# Nanobody interface with a Flavivirga OmpH family outer membrane protein

Target sequence: MNLQKTILSLLFFIIASSVTFAQQDVDSQINDLIKKDNVMLTENDKSLKLTEEQTLKLKEAYKKLVLFENDLPRSKKKKKEAYREAMTPILSETMAYKRSLLTSKQLAAYNAYDAR

Starting nanobody (VHH): QVQLQESGGGLVQAGGSLRLSCAAAGRTISDYSMGWFRQAPGKEREFVGTMFRLLKTIYYADSVKGRFIISRDNAKNTVYLQMNSLKPEDTAVYYCAAVNVNSSSGRVEQYWGQGTQVTVSS

The site is helical and centres on target Glu93, which hydrogen-bonds to binder Ser33 in CDR1 and the backbone of binder residues 53–55 in CDR2. CDR2 side chains cover nearby target Pro89, Ile90 and Tyr97, while CDR3 reaches target Arg84 and Glu85.

All structures and binding changes here are computed, not measured. Numbering is sequential along each chain, and swaps are always in the binder. Each mutant is built on and compared with the incumbent, the best design so far.

## CDR3 and the CDR2 tip

Under p.Asn102Ala, the interface is predicted to weaken. Neither side chain holds a steady target contact, but binder Ser104 loses its backbone hydrogen bond to target Arg84, so asparagine may help shape CDR3.

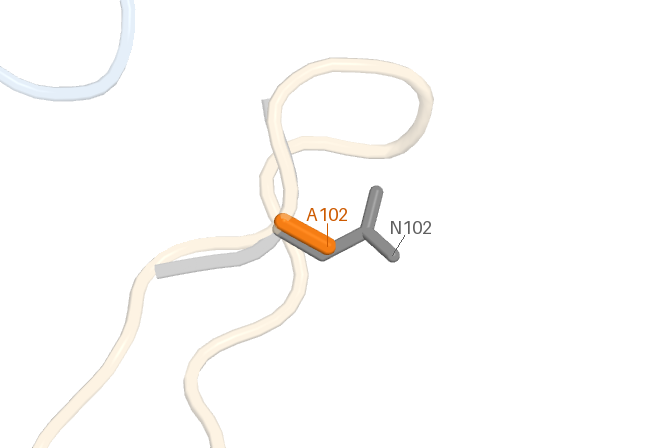
Close-up of p.Asn102Ala, old side chain gray and new orange, with no target residue (blue in other close-ups) near enough to draw. Only one of the repeated predictions is pictured each time, with dashes for its possible hydrogen bonds; only those that persist from model to model count as bonds in the text.

The p.Leu55Phe + p.Asn100Gly + p.Ser104Asp mutant sharply reduces modelled affinity. Binder Leu55 had nestled against target Ala61, Ile90 and Glu93, while binder Asn100 had no steady partner. The mutant cannot be placed reliably, so the responsible swap is unknown.

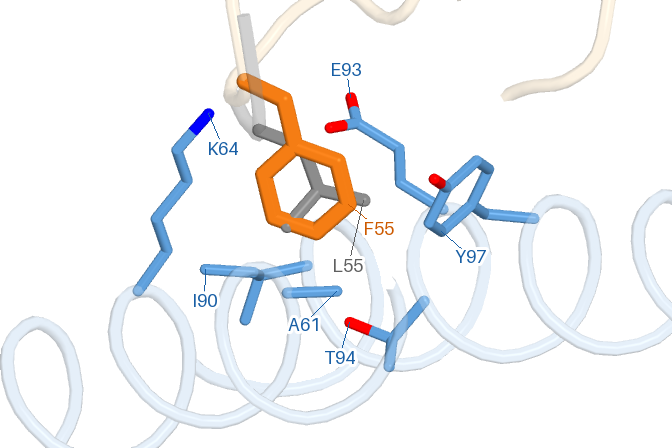
The p.Leu55Phe swap among target Ala61, Lys64, Ile90 and Glu93.

According to the prediction, p.Ser104Arg + p.Val108Leu makes the binder better at holding the target. Binder position 104 trades its backbone bond to target Arg84 for packing against target Glu85, whose charge should suit arginine. Binder Leu108 rests on target Leu3, which the shorter valine only grazed. Either may help, and both enter the incumbent.

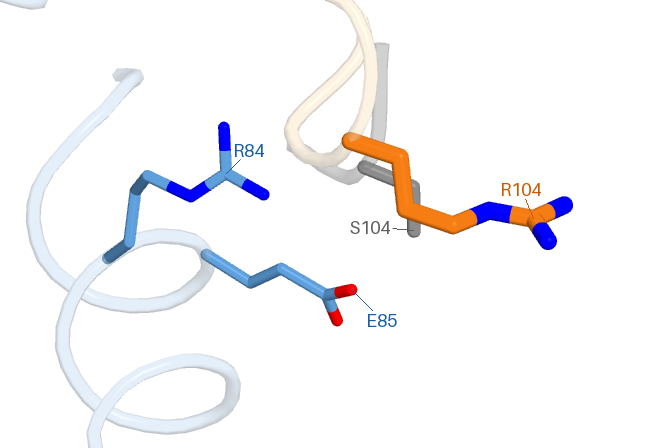
The p.Ser104Arg swap beside target Arg84 and Glu85.

## The face around target Tyr97

Under p.Phe52Arg + p.Arg53Tyr, the interface is expected to become much weaker. Binder Phe52 had covered target Glu93, Ala96 and Tyr97, and no trustworthy binding arrangement now emerges. Burying a charge there could be costly, though the two swaps are not separated.

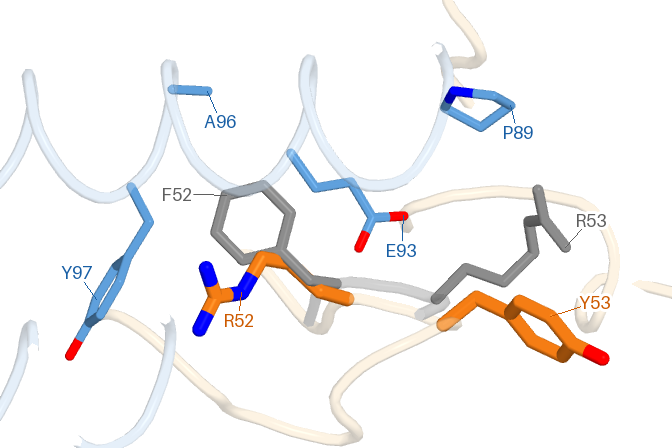
The p.Phe52Arg + p.Arg53Tyr mutant overlaid on the earlier pose, with target Pro89, Glu93, Ala96 and Tyr97.

The p.Phe52Met + p.Tyr59Pro + p.Leu108Trp mutant is roughly affinity-neutral in the model. Binder positions 52, 59 and 55 lose packing against target Glu93, Ser100 and Ile90 respectively, while the bulky binder Trp108 adds target Ser92. These changes may offset one another, and the incumbent stays.

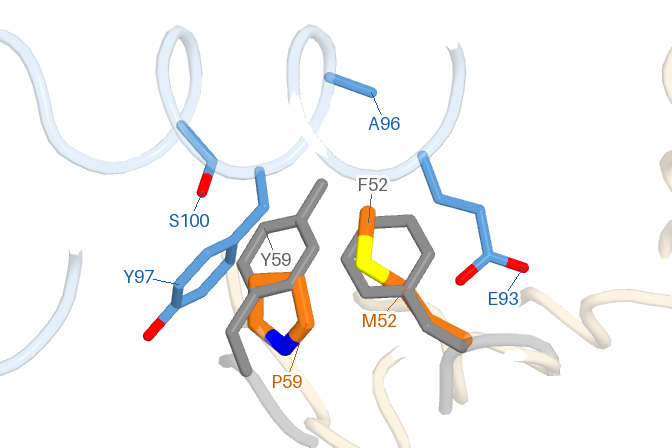
The p.Phe52Met + p.Tyr59Pro swaps facing target Glu93, Ala96, Tyr97 and Ser100.

By the prediction, p.Phe52Tyr leaves the binder worse at holding the target. The ring keeps its packing partners and gains a hydrogen bond to the backbone of target Tyr97, so the contacts do not explain the loss.

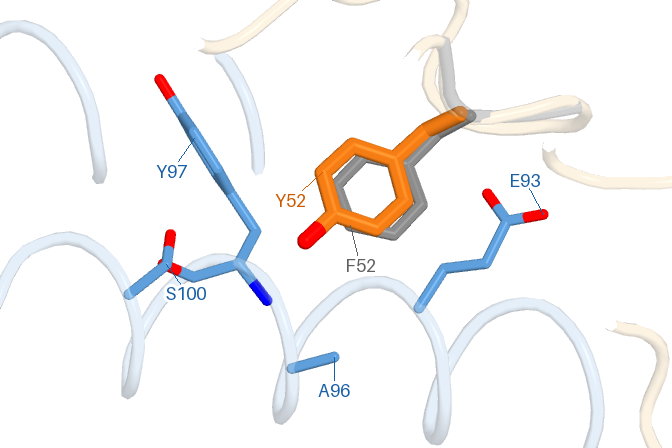
The p.Phe52Tyr swap with target Glu93, Ala96, Tyr97 and Ser100.

Under p.Thr57Val + p.Tyr59Arg, the computed interface is about as strong as before. Binder Val57 still meets target Tyr97. Binder Arg59 hydrogen-bonds to target Ser100 and reaches target Leu101, but brings its positive charge near target Lys57. That repulsion, plus lost packing elsewhere on target Pro89 and Ile90, may cancel the gains. Neither swap is kept.

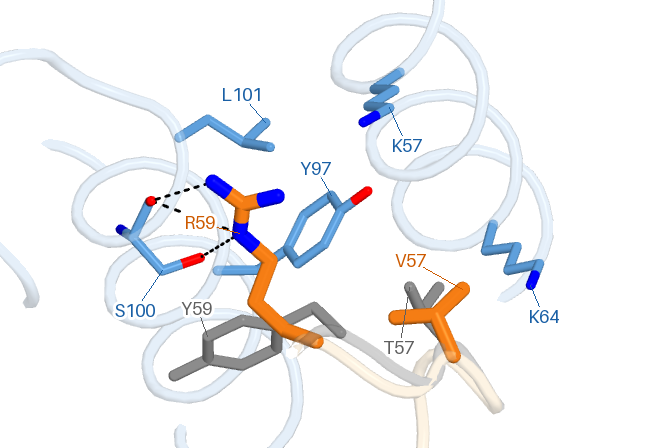
The p.Thr57Val + p.Tyr59Arg swaps near target Lys57, Tyr97, Ser100 and Leu101.

## Around target Pro89, Glu93 and Ala61

The p.Arg53Gly + p.Val101Ala + p.Gly106Ala mutant greatly reduces predicted affinity. Binder Val101 had leaned on target Pro89 and Ser92, and binder Gly106 only brushed the target. Lost packing or altered loop flexibility is plausible, but there is no reliable pose to inspect.

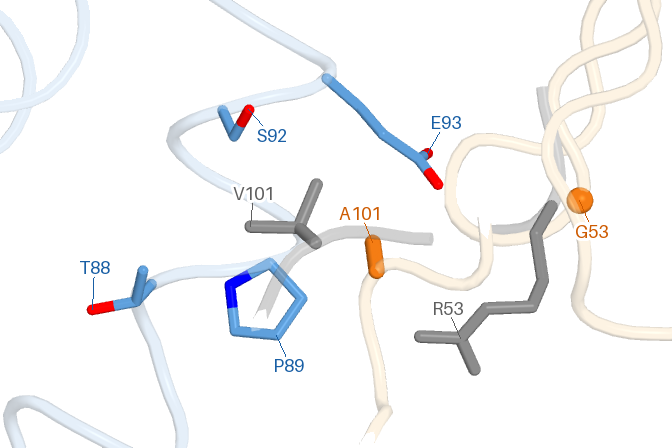
The p.Arg53Gly + p.Val101Ala swaps overlaid on the earlier pose, with target Thr88, Pro89, Ser92 and Glu93.

In the model, p.Leu55Met + p.Ser105Phe makes the binder far worse at holding the target. Binder Met55 loses leucine's packing on target Ala61 and Tyr97 and its backbone bond to target Lys64. Binder Phe105 loses serine's backbone bond to target Gln4. Other contacts shift too, suggesting that the whole binder sits differently.

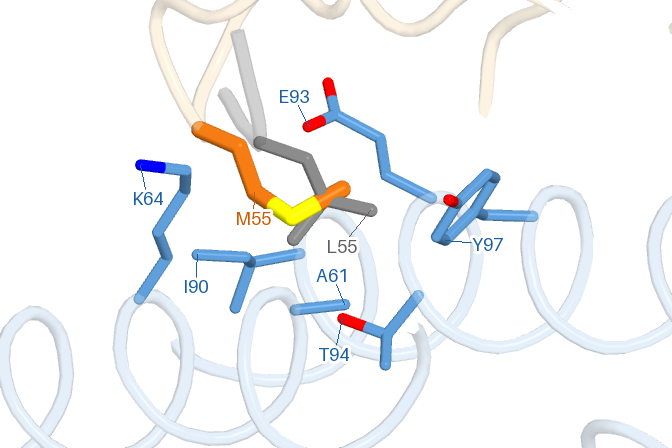
The p.Leu55Met swap among target Ala61, Lys64, Ile90, Glu93 and Tyr97.

Under p.Thr57Ile, the interface is predicted to strengthen. Threonine touched only target Tyr97, whereas isoleucine also reaches target Glu60 and Ala61. The larger nonpolar side chain probably fills space between these helical segments. This mutant becomes the incumbent, although binder Leu108 stops packing against target Leu3.

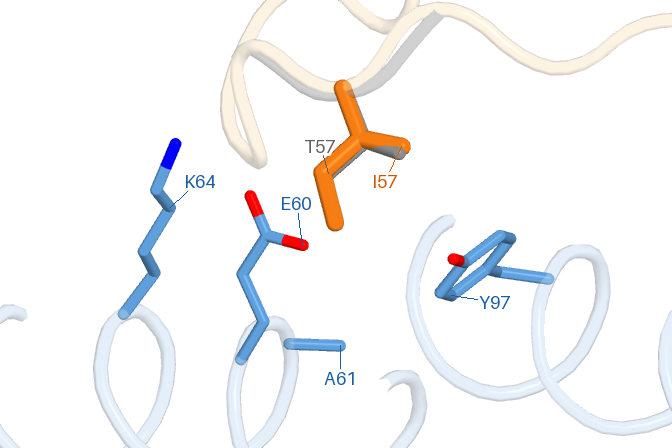
The p.Thr57Ile swap with target Glu60, Ala61, Lys64 and Tyr97.

The p.Ser33Ile + p.Arg53Gly + p.Arg107Leu mutant lowers computed affinity. Lacking a hydroxyl, binder Ile33 replaces a hydrogen bond to target Glu93 with simple packing, a possible cause. Binder Gly53 keeps its backbone bond but may loosen the loop, and binder Leu107 merely skims target Gln4.

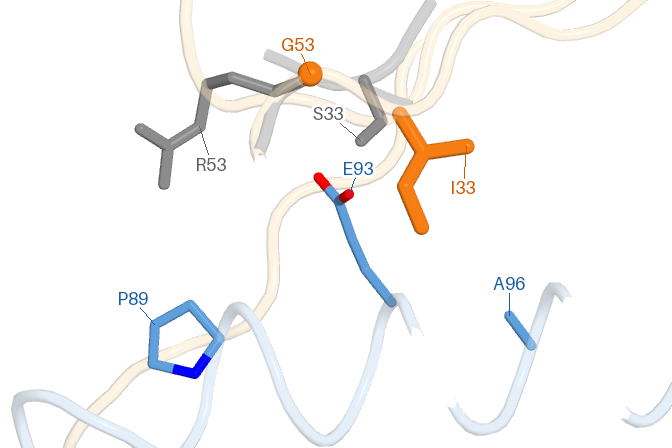
The p.Ser33Ile + p.Arg53Gly swaps near target Pro89, Glu93 and Ala96.

## The flanks at target Ser100 and Glu85

According to the prediction, p.Tyr59Phe + p.Val99Leu leaves the binder's hold about the same. Binder Phe59 gives up a hydrogen bond to the backbone of target Ser100 and gains contact with target Leu101, suggesting that the hydroxyl is dispensable. Binder position 99 has no steady contact either way. The incumbent stays.

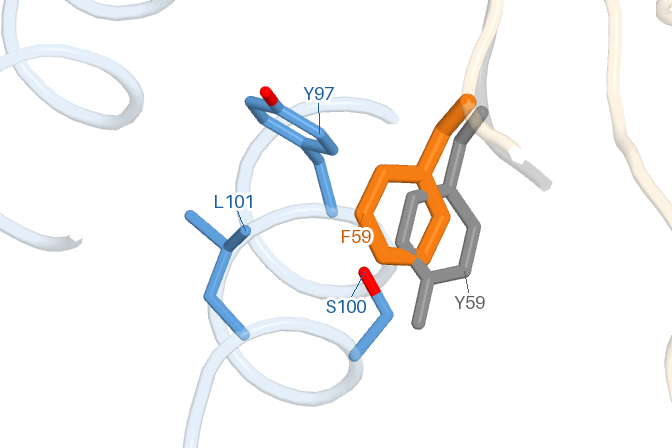
The p.Tyr59Phe swap beside target Tyr97, Ser100 and Leu101.

Under p.Arg104His, the modelled interface is neither clearly stronger nor weaker. The incumbent's arginine by now forms a salt bridge with target Glu85. Histidine hydrogen-bonds to that residue and, through the backbone, to target Arg84, apparently an even trade. Arginine stays.

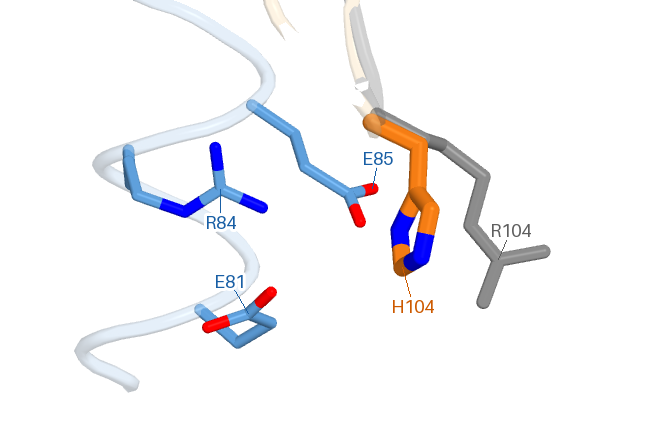
The p.Arg104His swap with target Glu81, Arg84 and Glu85.

## CDR2 over target Glu93 and Tyr97

The p.Phe52Tyr + p.Tyr59Phe + p.Arg107Ala mutant enhances predicted affinity and becomes the incumbent. The contacts do not show why: binder Tyr52 loses packing on target Ala96, binder Phe59 loses the bond to target Ser100, and binder position 107 still lacks a steady partner. Since p.Phe52Tyr alone hurt an earlier incumbent, its effect may depend on context or be outweighed here.

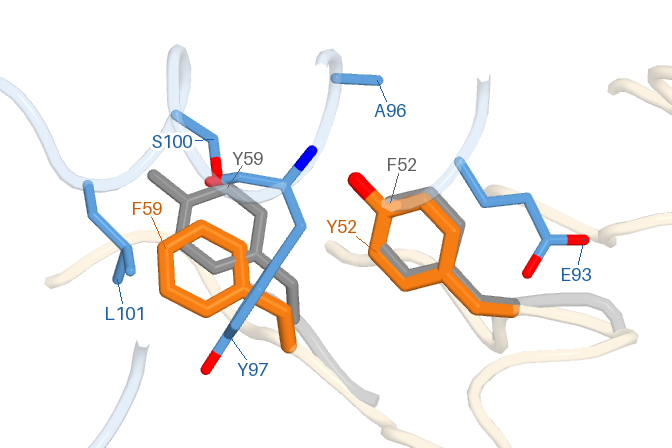
The p.Phe52Tyr + p.Tyr59Phe swaps facing target Glu93, Ala96, Tyr97 and Ser100.

By the prediction, p.Tyr52Trp makes the binder much worse at holding the target. Tyrosine lay against target Glu93 and Tyr97, whereas the mutant finds no dependable pose. The double ring is probably too large for this space.

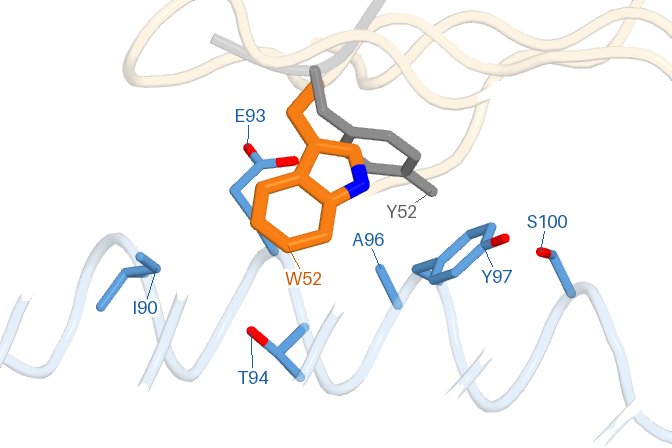
The p.Tyr52Trp swap among target Ile90, Glu93, Ala96 and Tyr97.

Under p.Arg53Tyr, the interface is expected to weaken. Tyrosine keeps the backbone bond to target Glu93 and adds packing there, but binder Val101 loses target Pro89. Arginine may contribute through loop shape or its positive charge near the glutamate.

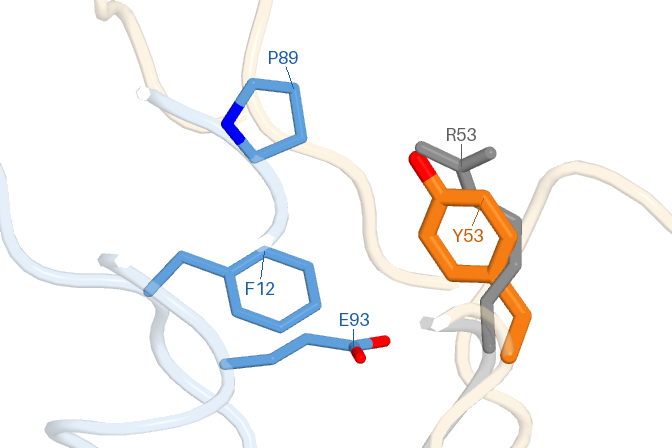
The p.Arg53Tyr swap, with the old binder overlaid on the new pose, near target Phe12, Pro89 and Glu93.

The p.Arg53Asp + p.Leu54Ile mutant sharply reduces computed affinity. Both positions keep their contacts, while binder Val101 moves from target Pro89 to Thr88 and binder Tyr52 gains target Ala96. These small shifts explain little. Aspartate may repel target Glu93, though isoleucine could share the blame.

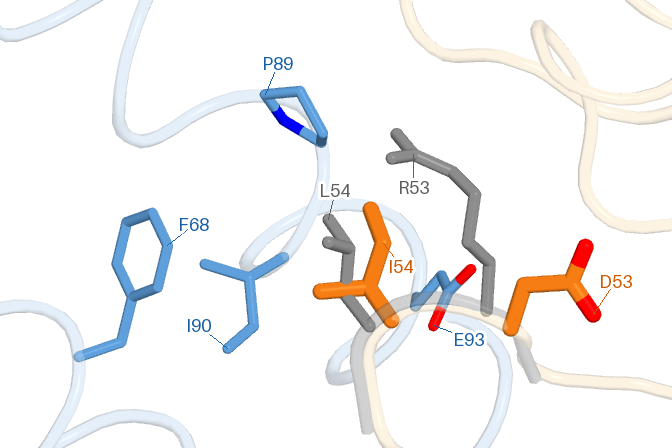
The p.Arg53Asp + p.Leu54Ile swaps with target Phe68, Pro89, Ile90 and Glu93.

## The whole interface

The best design carries p.Phe52Tyr + p.Thr57Ile + p.Tyr59Phe + p.Ser104Arg + p.Arg107Ala + p.Val108Leu. It is predicted to bind far better than the start, with a confidently modelled interface.

Final sequence: QVQLQESGGGLVQAGGSLRLSCAAAGRTISDYSMGWFRQAPGKEREFVGTMYRLLKIIFYADSVKGRFIISRDNAKNTVYLQMNSLKPEDTAVYYCAAVNVNSRSGALEQYWGQGTQVTVSS

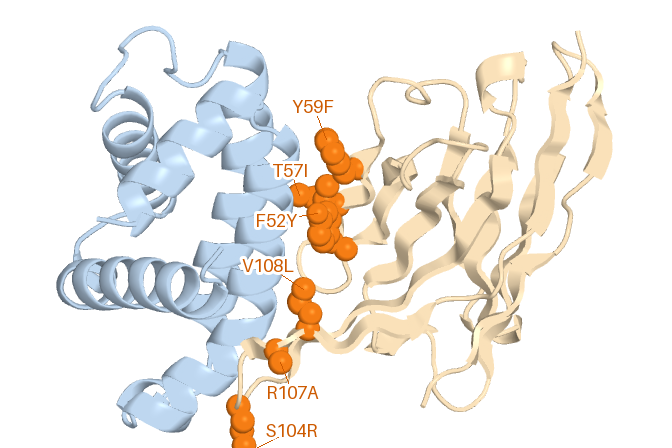
The final complex, target pale blue and binder pale orange, with side chains that differ from the start as orange spheres.

The predictions favor a binder that anchors target Glu93 with hydrogen bonds from its Ser33 and the backbone of its residues 53–55, then surrounds it with closely fitted packing. Binder Leu54 and Leu55 cover target Ile90, and binder Ile57, the one gain traced to a single swap, spans target Ala61 and Tyr97. Single aromatic rings suit binder positions 52 and 59, with the choice apparently depending on context. In CDR3, the favored design sets binder Val101 against target Pro89, and arginine or histidine at binder position 104 can partner target Glu85.

The predictions disfavor tryptophan at binder position 52 and every tested mutant that replaces binder Arg53. Mutants altering binder Ser33, Leu54, Leu55 or Val101 also lose, although always alongside other swaps. Binder Asn102 is worth keeping despite its lack of steady contact, and an extra hydrogen bond does not by itself improve predicted binding.